Substitutions in a minibinder designed against a LacI/GalR-like sensor domain

The target was the transcriptional regulator LacI/GalR-like sensor domain-containing protein of Planotetraspora mira.

Target sequence: MPNEEGTKAATNHLADRGCRRIAIVTGRASDDVNMVTRRRCGYLAALAERGIGVDPALLFSLDDASMEAGREAARSLVDSGHEIDGVVAVTDTVALGVLRGLADRGLRVPEDVRLIGFDDIPESGFTVPSLSTVAPDHRWMAERAVELVAQRIRAPLRPTVQYIAPFELMIRESTR

Starting minibinder sequence: MSYDGGTLIVSLSYEVEYDGKTHTVILNAYDNSDVFYSDDYYKVLLYVNDLPPIEEEFPVREALKELIELFKEKFGR

Here is the predicted structure of the unmutated complex.
């Protein structure tokens, strides 16, 4: 999974579109340290490279990565007055919740807040607005996993080589 | 509460001949929707014999289906 690099690219995309106050909505770090930590690191790295200060109020940890949790996070972001103009959601499922939560508060995507997710689930192309997202190469991942098994048969004592899947930013309506 | 706490939805097991020896390969896929992600993440454990598993995460059902197809093609009959 391109956890860090994908989220870094997503955050940079929001900044390139003029977003100045970018929130990230993640799951709990204690439940999936590698994914949550690496995606959060990608967001922080993008901000650091651009000289944008990290506001702790814009680092949102969810109890779970559900649509309803994403909805409530978006409502809280708006109600607290942080004046966000960009959101990086840890997954497309969370992003769907964020989209609804912003609408609950009368904010428009992309006009008031730009939103980008991660995964490229089928629903992301069918929402209104359609969801910009990080799209890992699923076929490459599948081929790589099978090759790792084959390599372990041939050389069971060799350390497994870690690979990062290639990805594409799917630019849709939510970040236009 | 376990990190192995998803629901097992696929289990494939094949025997593979290599260099005169039989190896067991296993794919176990878990639906993690009940842990902290929605329905969009699958944890996959890939075993060769008794070695520690290769752990992967597949973000969508279509990606998991591709893995299952390739696994069957490579290690199945």
């Amino acid at each position: 999974m391109p956890n860090e690099e994908g989220t870094k690219a997503a955050t940079n995309h929001l900044a390139d579109r003029g977003c100045r106050r970018i929130a990230i909505v993640t799951g709990r770090a204690s439940d999936d340290v590698n994914m949550v930590t690496r995606r959060r690191c990608g967001y922080l790295a993008a901000l650091a490279e651009r000289g944008i200060g990290v506001d702790p109020a814009l680092l949102f940890s969810l109890d779970d990565a559900s649509m309803e949790a994403g909805r409530e996070a978006a409502r809280s972001l708006v109600d607290s007055g942080h004046e966000i103009d960009g959101v990086v959601a840890v997954t497309d499922t969370v992003a769907l919740g964020v989209l609804r939560g912003l609408a609950d508060r009368g904010l428009r995507v992309p006009e008031d807040v730009r939103l980008i997710g991660f995964d490229d689930i089928p629903e992301s192309g069918f929402t209104v607005p359609s969801l910009s997202t990080v799209a890992p190469d699923h076929r490459w991942m599948a081929e790589r996993a099978v090759e790792l098994v084959a390599q372990r048969i041939r050389a069971p004592l060799r350390p497994t080589v870690q690979y990062i899947a290639p990805f594409e930013l799917m630019i849709r309506e939510s970040t236009r | 509460m376990s990190y192995d706490g998803g629901t097992l939805i696929v289990s494939l097991s094949y025997e593979v001949e290599y260099d005169g020896k039989t190896h067991t390969v296993i794919l176990n896929a878990y639906d993690n929707s009940d842990v902290f992600y929605s329905d969009d993440y699958y944890k996959v454990l890939l075993y060769v014999n008794d070695l520690p598993p290769i752990e992967e995460e597949f973000p969508v059902r279509e990606a998991l289906k591709e893995l299952i197809e390739l696994f069957k093609e490579k290690f199945g009959r």

Nothing was tested at the bench, and all structures and effects on binding described here are a model's predictions.

The first round introduced F36P and D39L into a loop of the starting binder, and the pair was predicted to be helpful. Phe36 had only grazed the target's Ala65, and Pro36 made no lasting contact. Asp39 had found no steady partner, whereas Leu39 packed against the target's Met35, Val36, Val90 and Thr91. The binder's Tyr37 also gained contacts with target Arg28 and Asp63, and its Glu57 with Met35. Leucine plausibly suited this largely nonpolar patch better than a carboxylate, although proline may have contributed by stiffening the loop. This design became the parent, the running best on which further substitutions were made.

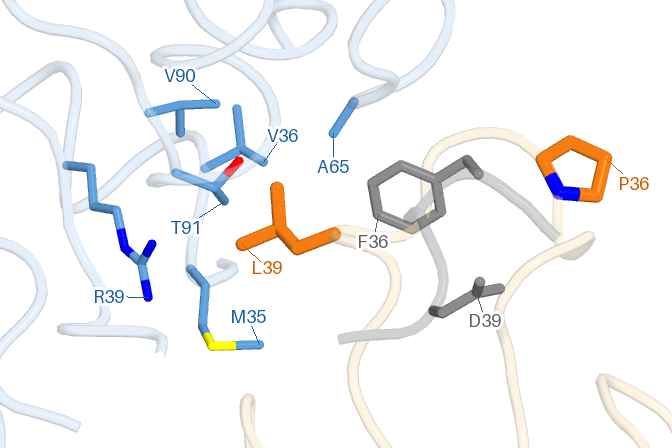
D39L and F36P near target Met35, Val36, Val90 and Thr91, with the old binder laid onto the new pose, old side chains in gray, new ones in orange and target residues in blue. These views use one predicted model apiece and draw its polar contacts as dashes; the discussion ignores those that don't recur across predictions.

In round two, Y18F with K74R was predicted to be harmless, and the parent was kept. Phe18 lay against the target's Ile153 and Arg154 as tyrosine had, suggesting that the hydroxyl was dispensable. On the binder's helix, Arg74 retained the contact with target Val146 and formed a salt bridge with Glu147, but its proximity to the positively charged Arg154 may have offset that attraction.

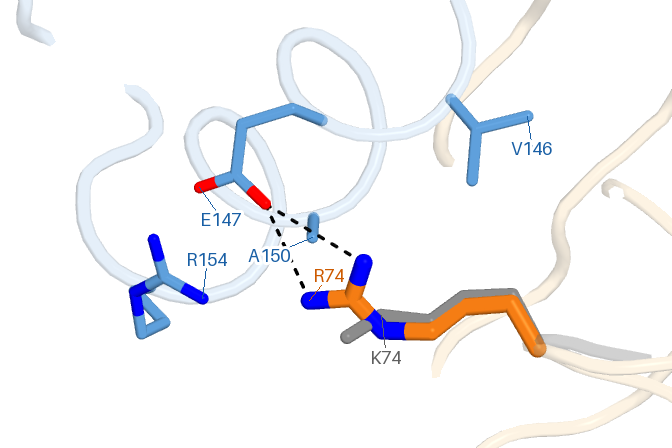
K74R beside target Val146, Glu147 and Arg154.

Round three combined the helix substitutions E62Y and F71Y, which were also predicted to be harmless and were not retained. Glu62 had brushed the target's Pro122, and Tyr62 had no stable contact. Position 71 only skimmed target Val146 with either ring. Both sites appeared too peripheral for these changes to matter.

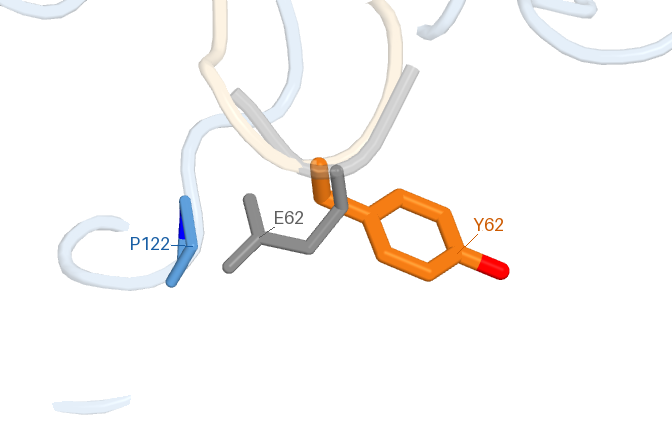
E62Y near target Pro122.

L46W and E56L, made on binder strands in round four, were predicted to be very harmful and were discarded. Leu46 had packed against Ala145 and Val149 of a target helix. Trp46 reached Val146 as well, but the binder's Val48 lost its contact with Val149. Leu56 settled against target Ala145, which Glu56 had only brushed. The bulky indole may have disturbed a close fit between sheet and helix, although the loss of the carboxylate at position 56 could also have been responsible.

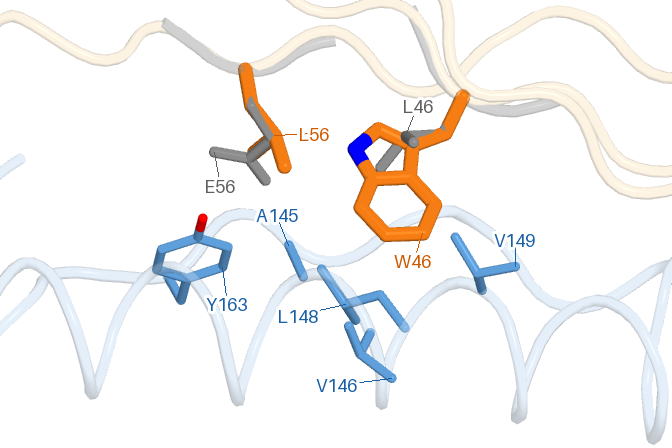
L46W and E56L with target Ala145, Val146, Leu148, Val149 and Tyr163.

Round five tested L39S with V60T, a combination predicted to be harmless, so the parent stood. Ser39 gave up the leucine's packing and only grazed target Met35, with which the binder's Glu57 also lost contact. Thr60 stayed against target Ile121 but left His138. The contacts did not explain why so much lost packing was tolerated. Either threonine compensated, or leucine was not essential at position 39.

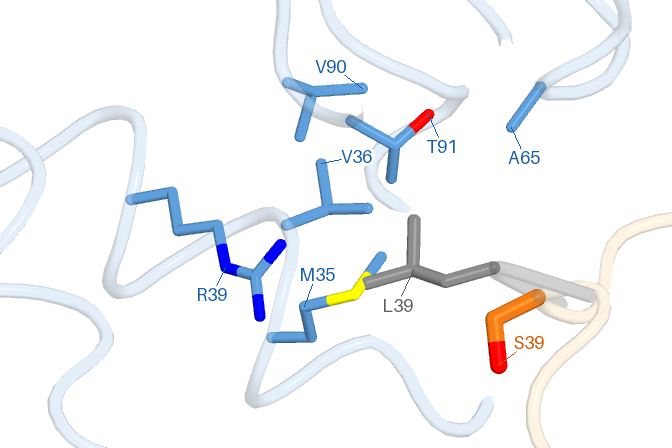
L39S near target Met35, Val36, Val90 and Thr91.

For E62Q and E66K in round six, the prediction was again harmless, and neither was adopted. Gln62 made no persistent contact. The binder's Glu66 had formed a salt bridge with target Arg139, whereas Lys66 placed a like charge beside that arginine while packing against it and Ala142. Tolerance of this charge reversal suggested that the salt bridge contributed little.

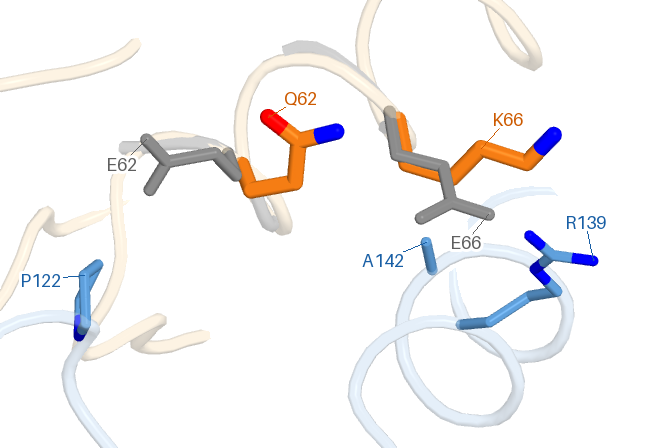
E66K and E62Q with target Pro122, Arg139 and Ala142.

The seventh round, P36D with L39D, was predicted to be harmful and was rejected. Position 36 remained without a steady partner, and Asp39 lost all the packing that leucine had made. The binder's Tyr37, Tyr41 and Glu57 also lost their respective contacts with target Asp63, Thr91 and Met35. Since serine had been tolerated at position 39, added negative charge near the target's acidic loop was a plausible cause, though removal of the proline could not be excluded.

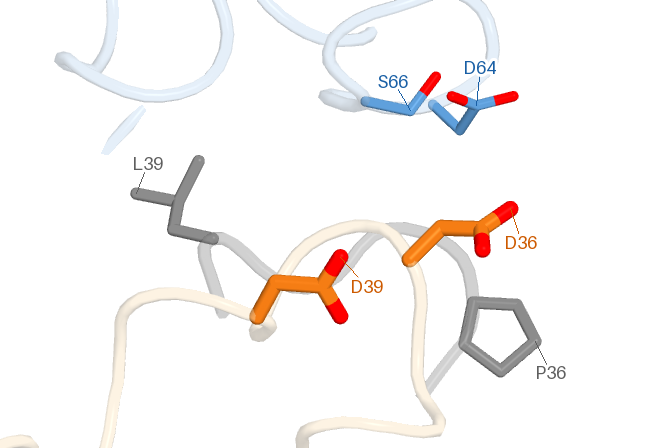
L39D and P36D near target Asp64 and Ser66, with the old binder laid onto the new pose.

Round eight paired Y18L with F58W. These were predicted to be harmless, leaving the parent in place. Leu18 held on to the target's Ile153 but no longer reached Arg154. Trp58 covered target Met141 and Ala142 just as phenylalanine had, while the binder's Glu66 lost its salt bridge. The larger ring evidently fitted but found no additional partner.

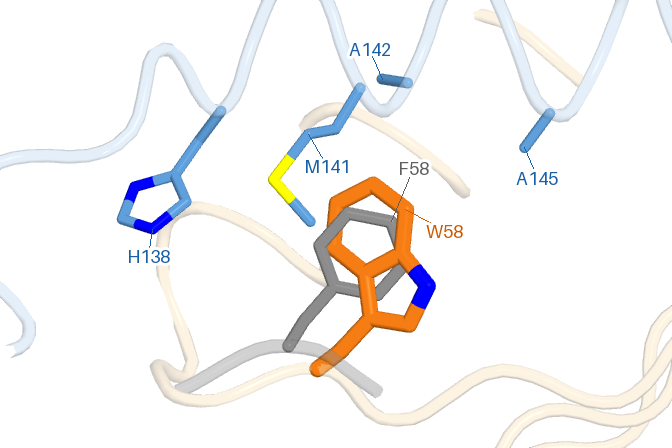
F58W beside target His138, Met141, Ala142 and Ala145.

Y37H and I54E, in round nine, were likewise predicted to be harmless and were not carried forward. His37 preserved the tyrosine's hydrogen bond to target Arg28 but not its packing on Arg28 and Asp63. Ile54 had rested on the target's Leu148, Val149 and Arg152. Glu54 kept the Leu148 contact and formed a salt bridge with Arg152, while the binder's Pro52 lost its backbone hydrogen bond to that arginine. The charge pair may have roughly replaced what was lost.

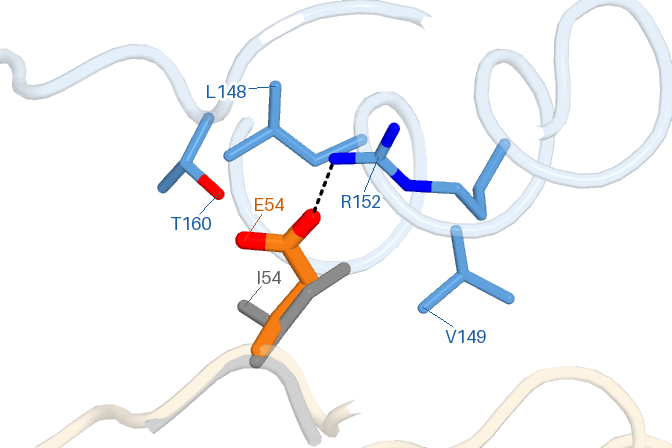
I54E with target Leu148, Val149 and Arg152.

In round ten, the model rated L51F with E56D as harmless, and the parent was unchanged. Phe51 took over the leucine's contacts with target Arg152 and Pro156. Asp56 packed against and hydrogen-bonded to target Tyr163, where Glu56 had grazed Ala145 and Leu148, and the salt bridge from the binder's Glu66 again disappeared. These exchanges brought no net gain.

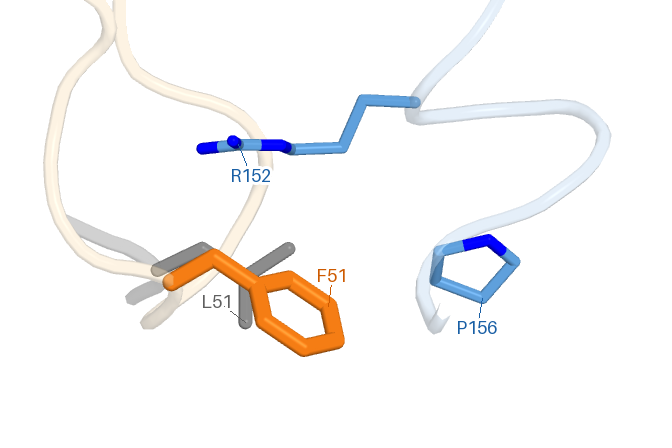
L51F beside target Arg152 and Pro156.

Round eleven introduced E62F and E66A, which were predicted to be harmful and were dropped. Phe62 packed on the target's His138, while Ala66 lost the salt bridge and scarcely reached Arg139 or Ala142. Further away, the binder's Tyr37 parted from target Arg28, and its Leu39 from Val36 and Val90. The salt bridge alone was an unlikely explanation, because Lys66 had been tolerated. Position 66 may have needed a long side chain for packing, or Phe62 may have shifted the binder.

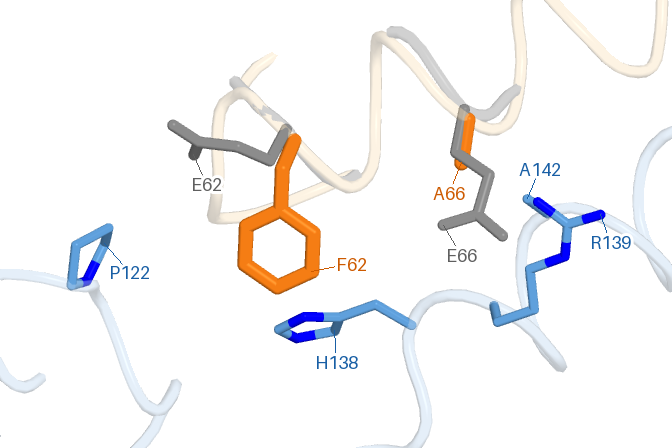
E66A and E62F with target Pro122, His138, Arg139 and Ala142.

E57Y and V60T followed in round twelve and were predicted to be helpful, making this design the new parent. Tyr57 packed on target Met35, as glutamate had, and Thr60 again kept Ile121 while losing His138. No new partner accounted for the gain. An aromatic ring may have complemented methionine better than a charged side chain did, but V60T had never been tested alone, so the credit could not be assigned.

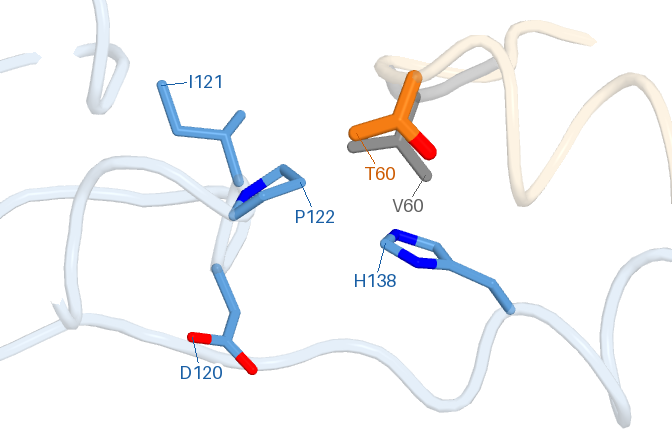
V60T near target Asp120, Ile121, Pro122 and His138.

Against this parent, Y37I and E62L in round thirteen were predicted to be harmless and were not kept. Tyr37 had packed on target Arg28 and Asp63 and shared a backbone hydrogen bond with the latter, whereas Ile37 rested on Val33 instead. Leu62, like glutamate, only brushed target Pro122. The loop around position 37 seemed able to trade one patch for another.

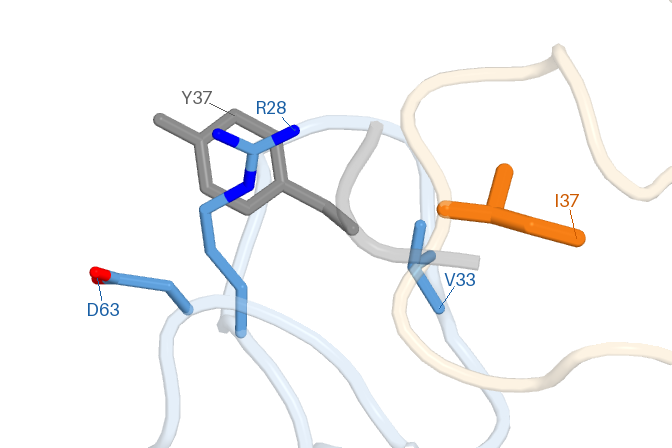
Y37I with target Arg28, Val33 and Asp63.

Round fourteen, S38D with P52Y, gave another pair predicted to be harmless, and the parent remained. Asp38 lost the serine's slight contact with target Ala65, and the binder's Tyr37 no longer packed on Asp63. Tyr52 maintained the hydrogen bond to target Arg152, as was reasonable for an interaction made through the backbone.

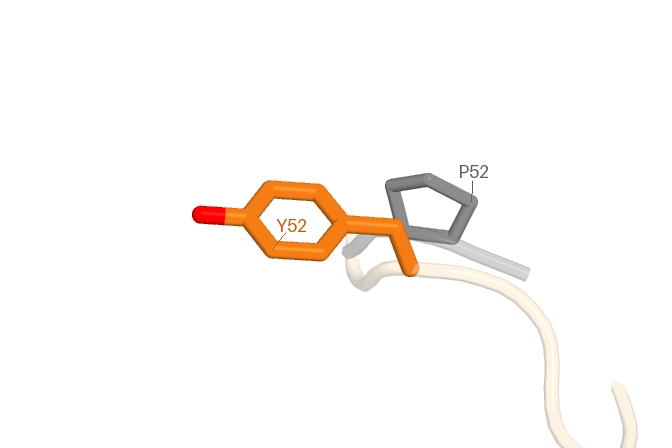
P52Y, with no target residue near enough to be drawn.

The fifteenth round brought Y18V and I54L, which were predicted to be harmless and were also set aside. Val18 touched target Ile153 but not Arg154, and the binder's Val16 lost its own contact with Ile153. Leu54 reproduced the isoleucine's packing and extended it to target Thr160. Both positions appeared to accept nonpolar side chains of differing shape.

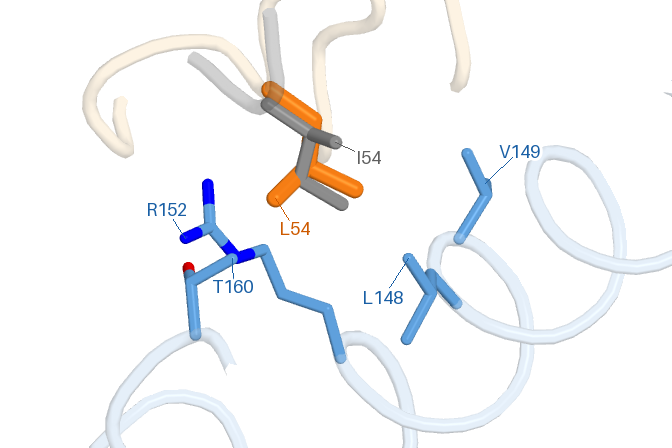
I54L with target Leu148, Val149, Arg152 and Thr160.

In round sixteen, L39D with P59Y was predicted to be very harmful and was rejected. Asp39 touched the target's Met35 and Ala65 but lost Val36, Val90 and Thr91. Pro59 had sat against target Met1, Asp119 and His138, whereas Tyr59 contacted Met1 and Met35. The binder's Tyr41 lost its packing on those same methionines and its hydrogen bond to target Arg39, suggesting that the new ring had displaced it. Aspartate at position 39 had also featured in the setback of round seven, so both substitutions may have contributed.

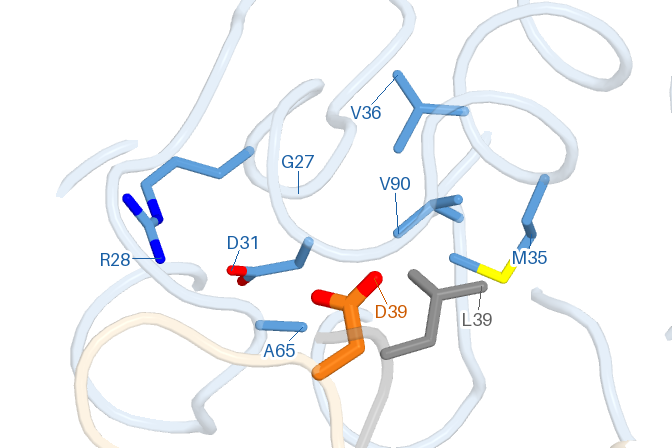
L39D among target Arg28, Met35, Val36, Ala65 and Val90.

The best design overall was that of round twelve, carrying F36P, D39L, E57Y and V60T. It was predicted to bind better than the starting design, with a confidently modelled interface.

Final minibinder sequence: MSYDGGTLIVSLSYEVEYDGKTHTVILNAYDNSDVPYSLDYYKVLLYVNDLPPIEEYFPTREALKELIELFKEKFGR

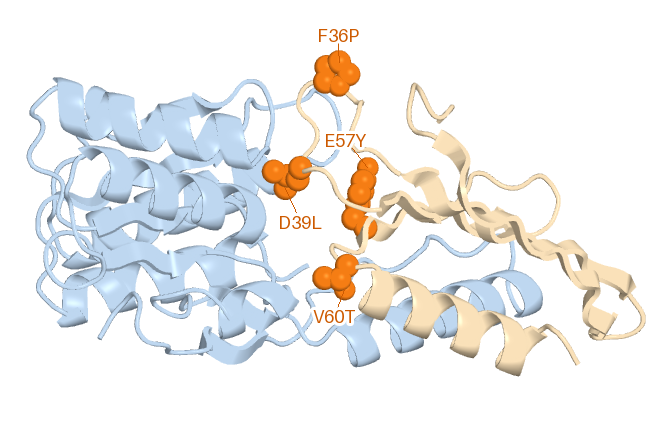
The final complex, with the target in pale blue, the binder in pale orange and side chains differing from the start as orange spheres.

Taken together, the predictions favored a closely fitting, mostly nonpolar surface along the target helix from His138 to Arg154. The binder's Val25, Leu46, Val48, Ile54 and Phe75 gathered around target Val149, while Phe58, Leu67 and Leu70 covered Ala142, although several of these were never varied. At the second site, around target Met35 and Asp119, the predictions favored an uncharged residue at binder position 39, with leucine packing most fully, together with Tyr41, Pro59 and the pairing of Tyr57 with Thr60. Positions 18, 37, 51 and 54 accepted varied side chains, position 66 tolerated a long one of either charge, and new salt bridges brought no evident gain. The changes to avoid, each seen only in paired substitutions, were aspartate at position 39, especially alongside Asp36 or Tyr59, tryptophan at 46 with leucine at 56, and alanine at 66 with phenylalanine at 62.